# Shaping a minibinder against a Paenibacillus NLP/P60 protein

The site considered here, on an NLP/P60 family protein from Paenibacillus mucilaginosus, mixes charged side chains with aromatic and aliphatic surfaces and exposed backbone. A binder must cover the nonpolar patches while compensating polar groups for the water it displaces. All structures are computed, and each effect described reflects a model's rating of the interface rather than a measurement.

Target sequence: MNKLLKASAMALSLMVTTISVGTAMPSRTEAAISSTTGSRIVTTAKSYIGDVDYRFGTRDASRLIFDCSSFTQFILKKHGISVPWSSREQAKEGNWISKSKLRAGDLVFFSVGTPGRIDHVGIYVGNGKFISNTRSAGVVITSMTSGYWEDRYITGRRL

Starting binder, 64 residues: SSDAYKRKYLYFKELSSEENPNYQELIDMAKEILQDMKDSGTLDEEAIKEIKRLKNRAEEILKQ

Each design is compared with the parent sequence, the best found up to that point. Swaps are always in the binder.

## The first and second helices

Design 1 swaps Ala4 to Val and Leu10 to Met, and predicted binding is reduced. Ala4 grazes target Asp151, whereas Val rests on target Glu150; Met keeps leucine's contact with target Pro115. A nonpolar group beside a carboxylate may be unhelpful, but the contacts offer no clear cause.

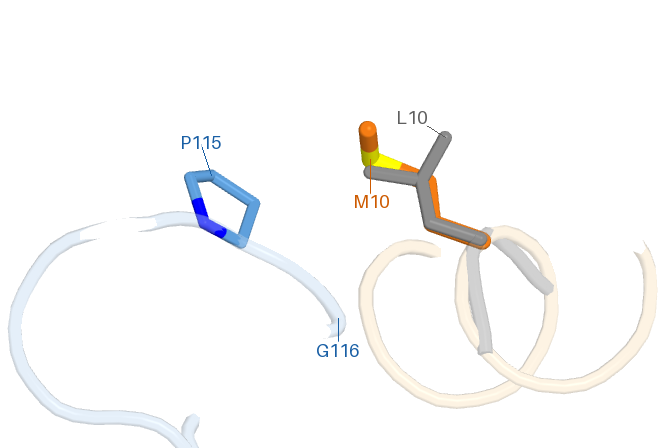
Leu10 to Met near target Pro115 and Gly116, with the old side chain gray, the new one orange and target residues blue. Each close-up shows one of several predicted models, with close polar atoms joined by dashes; the text counts only contacts that most of the models share.

Design 2, with Leu10 to Lys and Glu32 to Lys, ranks far lower and has no reliable pose. In the parent, Leu10 covers target Pro115, while Glu32 lies against target Trp96 and Ser98 and hydrogen-bonds to the Lys99 backbone. Lysine cannot accept such a bond and brings charge to the proline patch, so either swap could be responsible.

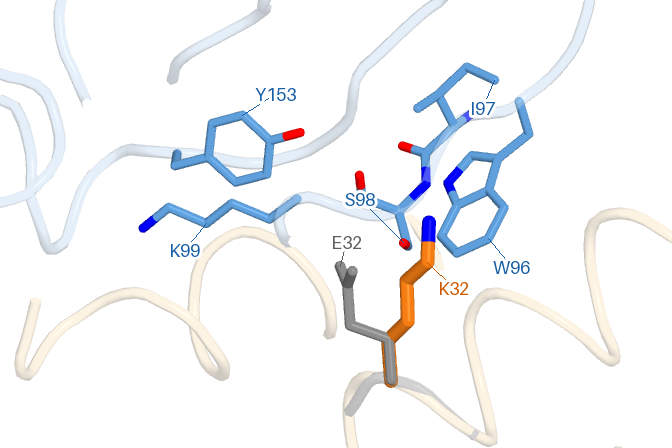
Glu32 to Lys, overlaid on the parent pose, near target Trp96, Ser98 and Lys99.

Design 3 combines Arg7 to Gln with Glu32 to Trp. The predicted effect is strongly negative, and placement is again uncertain. The parent's Arg7 hydrogen-bonds to target Ser111 and the Asp151 backbone, despite a like charge at nearby Arg152. Losing Glu32, common to this design and the last, is a plausible cause.

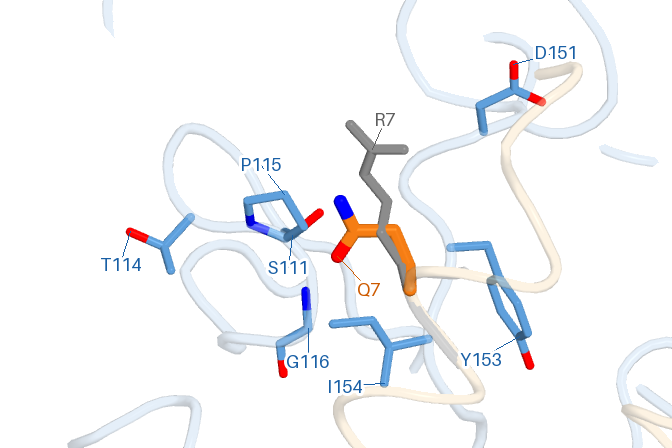
Arg7 to Gln, overlaid on the parent pose, near target Ser111, Pro115 and Asp151.

## Around the target's Trp96

Design 4 swaps Glu25 to Asp and Asp28 to Gly, and is predicted to bind more tightly. Asp25 keeps the salt bridge to target Arg157 and the contact with Trp96, but loses a hydrogen bond to the Trp96 backbone. Gly28 scarcely reaches the tryptophan that Asp28 lay against. Removing a carboxylate from beside the ring may help, though the swaps are not separated. This becomes the parent sequence.

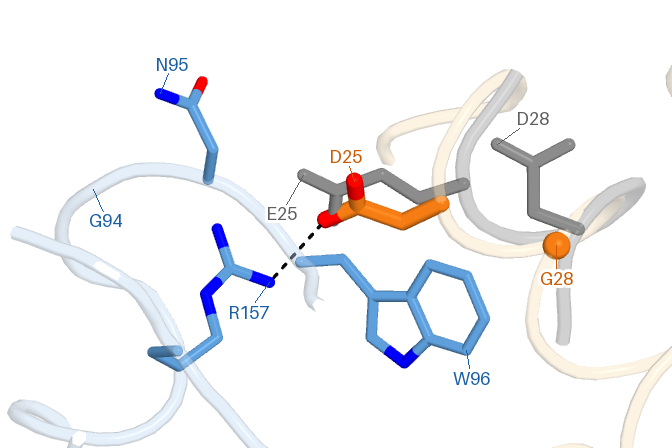
Glu25 to Asp and Asp28 to Gly beside target Trp96 and Arg157.

Design 5 carries Ala4 to Val, Glu18 to Asp, Asn20 to Gln and Asp25 to Val, and ranks lower. Asp18 preserves the salt bridge to target Lys92, and positions 4 and 20 change little. Val25 still touches target Trp96 but cannot pair with Arg157, the likeliest cost.

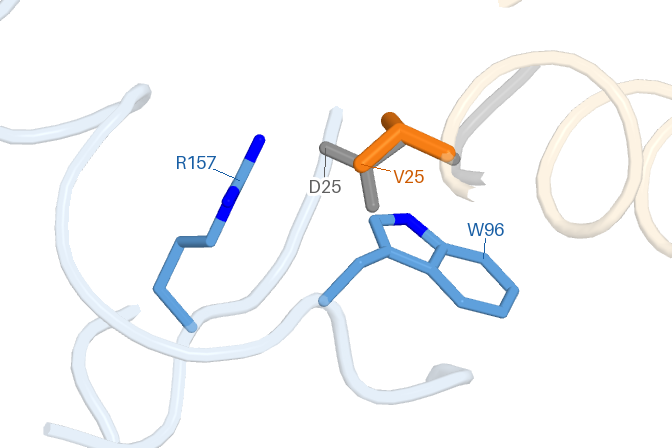
Asp25 to Val beside target Trp96 and Arg157.

## The Ser111 and Asp151 loops and their surroundings

In design 6, Arg7 to Asn and Lys55 to Leu leave predicted binding unchanged. Arg7 bonds to the target's Ser111 backbone; Asn bonds to Ser111 and the backbones of Gly116, Arg152 and Tyr153. The pose shifts, and the formerly idle position 55 meets target Ile19, without net benefit.

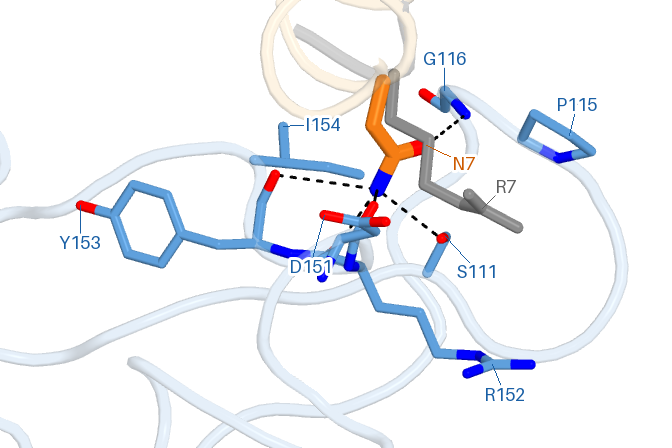
Arg7 to Asn, with the parent overlaid on the new pose, near target Ser111, Gly116 and Arg152.

Design 7 makes the swaps Arg7 to Asn, Gln24 to Lys, Asp25 to Glu and Gly28 to Asp, and ranks level with its parent. Asn7 bonds to target Ser111 and the Gly116 and Asp151 backbones, while Lys24 makes no lasting contact. Positions 25 and 28 recover their original contacts, so the advantage of design 4 may depend on context.

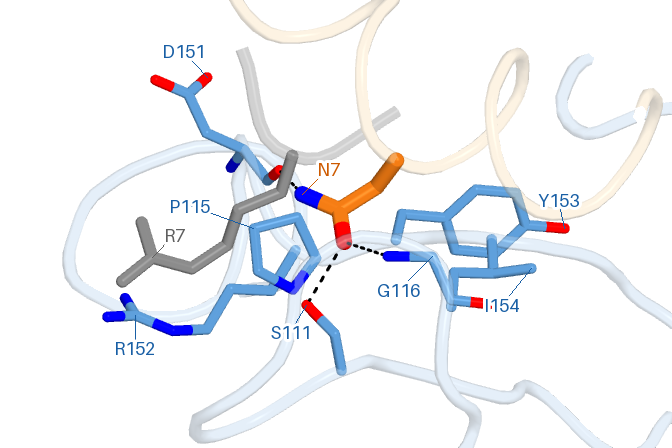
Arg7 to Asn among target Ser111, Gly116 and Asp151.

With Asp3 to His and Glu32 to Val, design 8 is predicted to bind much more weakly. His3 removes a like charge near target Asp151, which should be harmless. Val32 still touches target Trp96 but loses the bond to the Lys99 backbone, suggesting that nonpolar contact cannot replace glutamate's polar anchor.

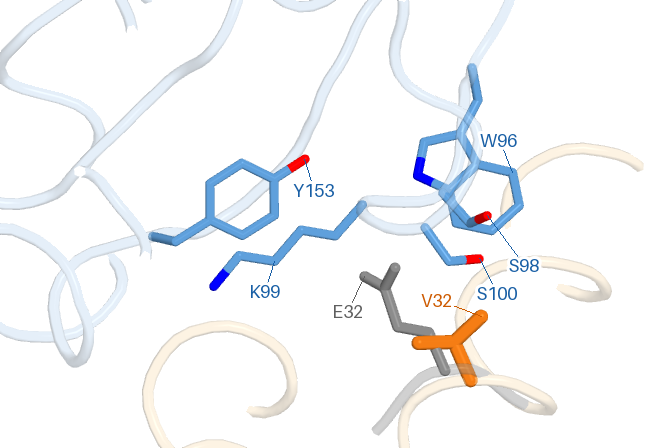
Glu32 to Val near target Trp96 and Lys99.

Design 9 introduces Ala4 to Val, Arg7 to Thr, Leu15 to Gln and Asp25 to His, with a negative predicted effect. Thr7 bonds to target Ser111 and the Gly116 backbone, and positions 4 and 15 remain marginal. His25 hydrogen-bonds to target Arg157 in place of the salt bridge, and binder Ser1 loses its bond to target Asp151. Either loss could contribute.

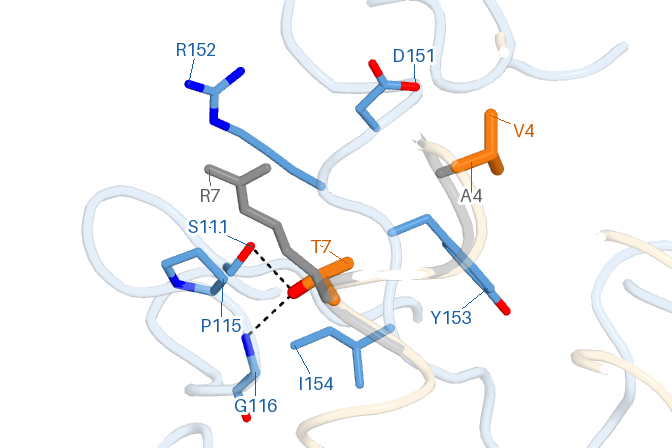
Arg7 to Thr and Ala4 to Val near target Ser111, Gly116 and Asp151.

Design 10 pairs Arg7 to Asn with Thr42 to Val, and the predicted effect is neutral. Position 42 stays clear of the target, and Asn7 repeats its hydrogen bonds from design 6. A small amide, able both to donate and accept, apparently serves as well as arginine among these backbone groups.

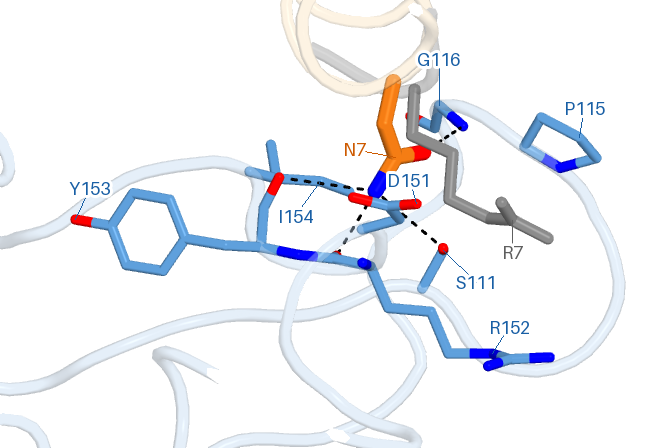
Arg7 to Asn among target Ser111, Gly116, Arg152 and Tyr153.

In design 11, the swaps are Asp3 to Asn, Arg7 to Asn, Lys8 to Pro and Asp36 to Thr, and predicted binding is improved. Like charges disappear near target Asp151 and Arg152, and Asn7 bonds to Ser111 and the Gly116 and Asp151 backbones. Pro8 retains lysine's contact with target Ile154 but not Tyr153; position 36 remains uninvolved. Since earlier Asn7 designs were neutral, the gain probably needs its companions. All four swaps pass into the new parent sequence.

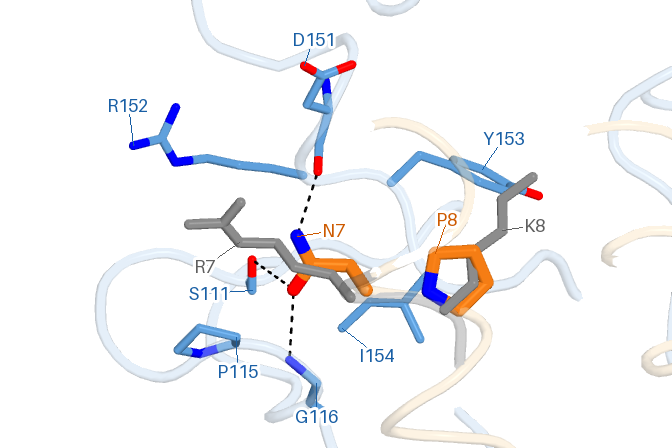
Arg7 to Asn and Lys8 to Pro near target Ser111, Gly116 and Ile154.

## The Ile154 strand and flanking charges

Design 12, with Asn3 to Arg, Ala4 to Phe, Pro8 to Glu and Glu14 to Lys, is predicted to bind more weakly. Arg3 remains peripheral, Phe4 lies on target Glu150 and Asp151, and Glu8 reaches Tyr153. These added contacts apparently fail to offset the lost salt bridge from position 14 to target Arg88 and the lost bond from binder Ser1 to target Asp151.

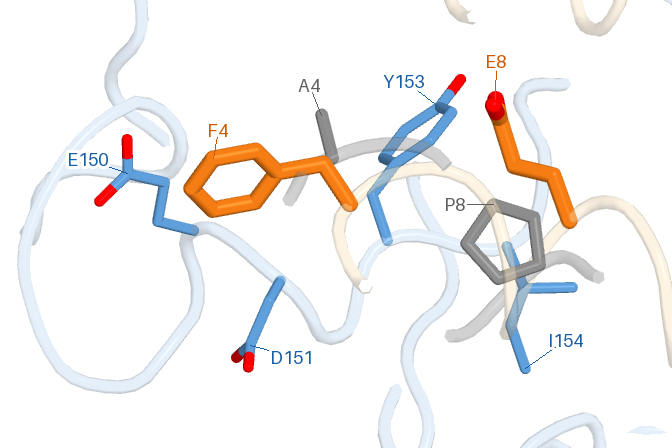
Pro8 to Glu and Ala4 to Phe near target Glu150, Asp151 and Tyr153.

Design 13 swaps Ala4 to Asn, Tyr11 to Leu, Leu15 to Glu and Glu32 to Leu, and ranks far lower. The binder adopts a different pose. Tyr11 covers target Ile118, Ile154 and Thr155 in the parent, whereas Leu11 has no steady partner, and position 32 leaves target Trp96 and Lys99 for Lys92. Disturbing both helices' anchors probably explains the move.

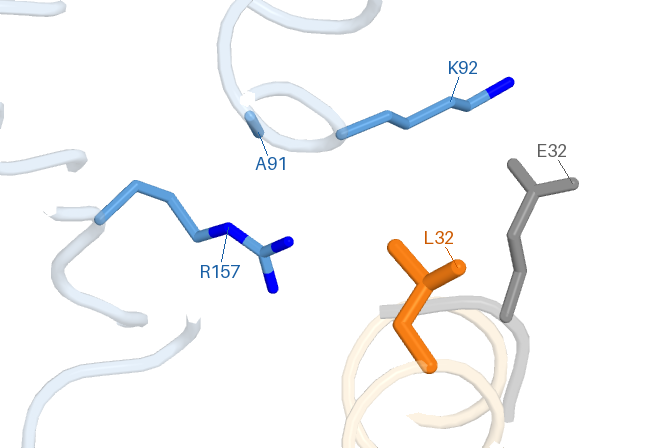
Glu32 to Leu, with the parent overlaid on the new pose, near target Ala91, Lys92 and Arg157.

For design 14, Ser1 to Lys, Glu14 to Ala, Asp25 to Tyr and Glu32 to Ala sharply reduce predicted binding. No dependable pose emerges. The swaps remove the carboxylates that engage target Arg88, Arg157 and the Lys99 backbone, along with the serine bonded to Asp151, so individual costs cannot be assigned.

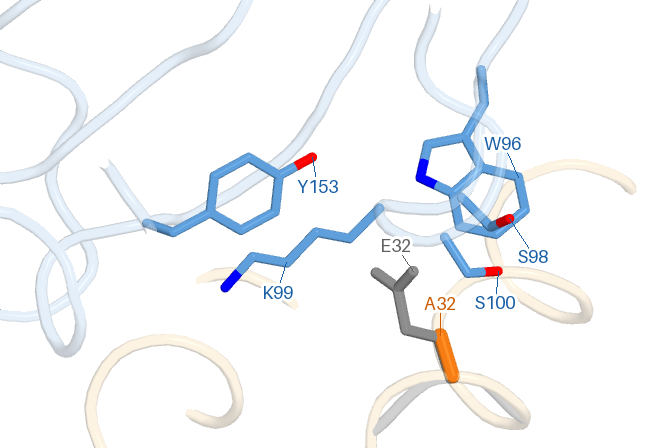
Glu32 to Ala, overlaid on the parent pose, near target Trp96, Ser98 and Lys99.

Design 15 contains Leu10 to Val, Tyr11 to Phe, Glu14 to Asp and Asp25 to Ser. Its predicted effect is strongly negative, with the pose unresolved. Although Glu32 remains, shorter side chains may fall short of target Pro115 and Arg88, Phe lacks tyrosine's hydroxyl, and Ser offers Arg157 no charge.

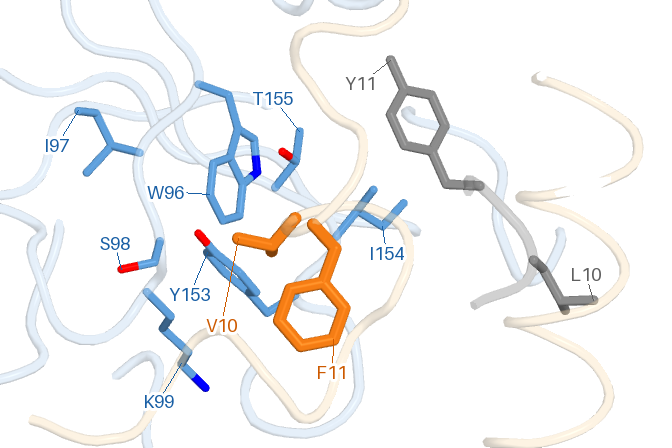
Tyr11 to Phe and Leu10 to Val, overlaid on the parent pose, with target Tyr153, Ile154 and Thr155.

Design 16 swaps Asn3 to Lys, Pro8 to Lys, Leu54 to Arg and Lys55 to Tyr, and predicted binding is essentially unchanged. Lys8 regains target Tyr153, Lys3 only brushes Asp151, and positions 54 and 55 stay off the target. The pose shifts and binder Glu14 loses its bridge to target Arg88, so neither that bridge nor Pro8 seems indispensable.

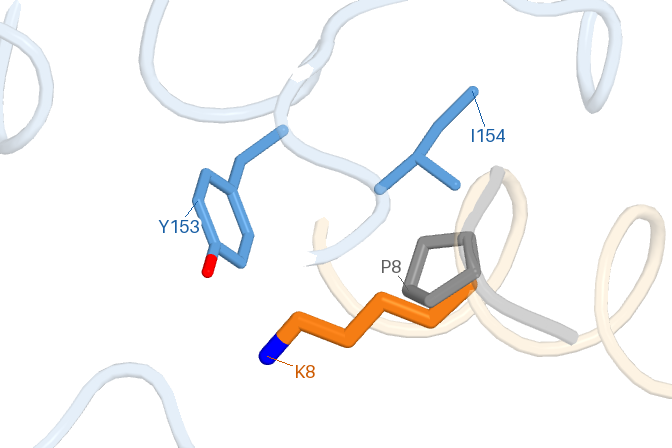
Pro8 to Lys, with the parent overlaid on the new pose, beside target Tyr153 and Ile154.

Design 17, with Ser1 to Arg, Tyr11 to Gln, Glu14 to Trp and Met29 to His, ranks far lower and cannot be placed with confidence. Polar side chains replace those covering target Ile118, Ile154 and Trp96, while the partners of Asp151 and Arg88 also change. Lost nonpolar contact is one plausible contributor.

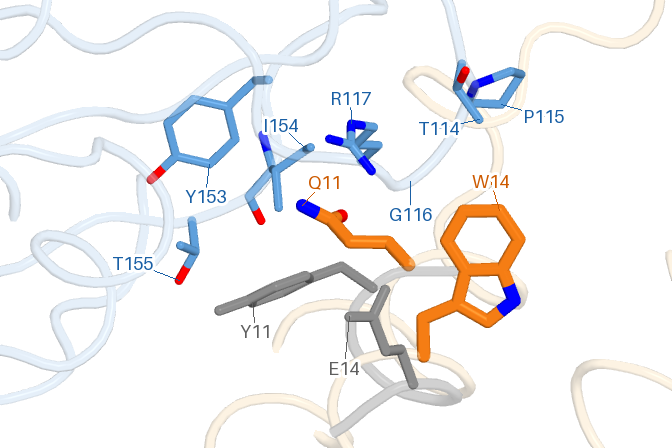
Tyr11 to Gln and Glu14 to Trp, overlaid on the parent pose, near target Pro115, Ile154 and Thr155.

## What the site asks of a binder

Design 11 is the best overall, with a confidently modelled interface and predicted binding far above the start. It carries Asp3 to Asn, Arg7 to Asn, Lys8 to Pro, Glu25 to Asp, Asp28 to Gly and Asp36 to Thr.

Final sequence: SSNAYKNPYLYFKELSSEENPNYQDLIGMAKEILQTMKDSGTLDEEAIKEIKRLKNRAEEILKQ

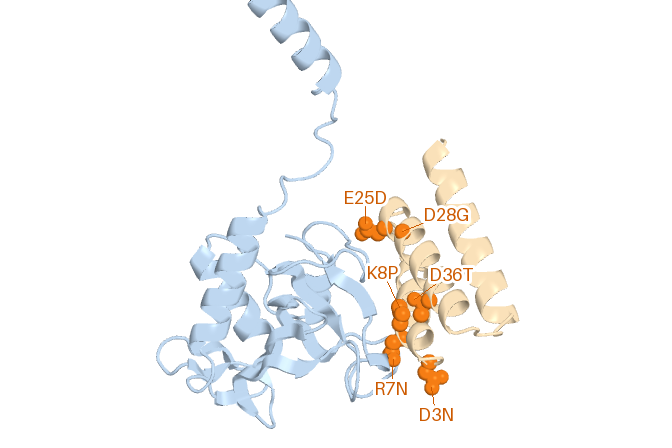
The final complex, with the target pale blue, the binder pale orange and side chains differing from the start as orange spheres.

On the binder's first helix, the predictions favor a hydrogen-bonding residue such as Asn7 for target Ser111 and nearby backbone, Leu10 on Pro115, and the large aromatic Tyr11 over Ile118 and Ile154. Position 8 accommodates Pro or Lys against Ile154. On the second, they favor Glu32 at the target's Lys99 backbone and an acid at position 25 for Arg157, both joining Met29 against Trp96. Binder Ser1, Glu14 and Glu18 supply outlying polar contacts to target Asp151, Arg88 and Lys92.

Because swaps always come in groups, these preferences are inferences. The predictions argue most against replacing Glu32 or Tyr11, which always accompanies a large decline, and also against removing the acid at 14 or 25, changing Leu10 or enlarging Ala4.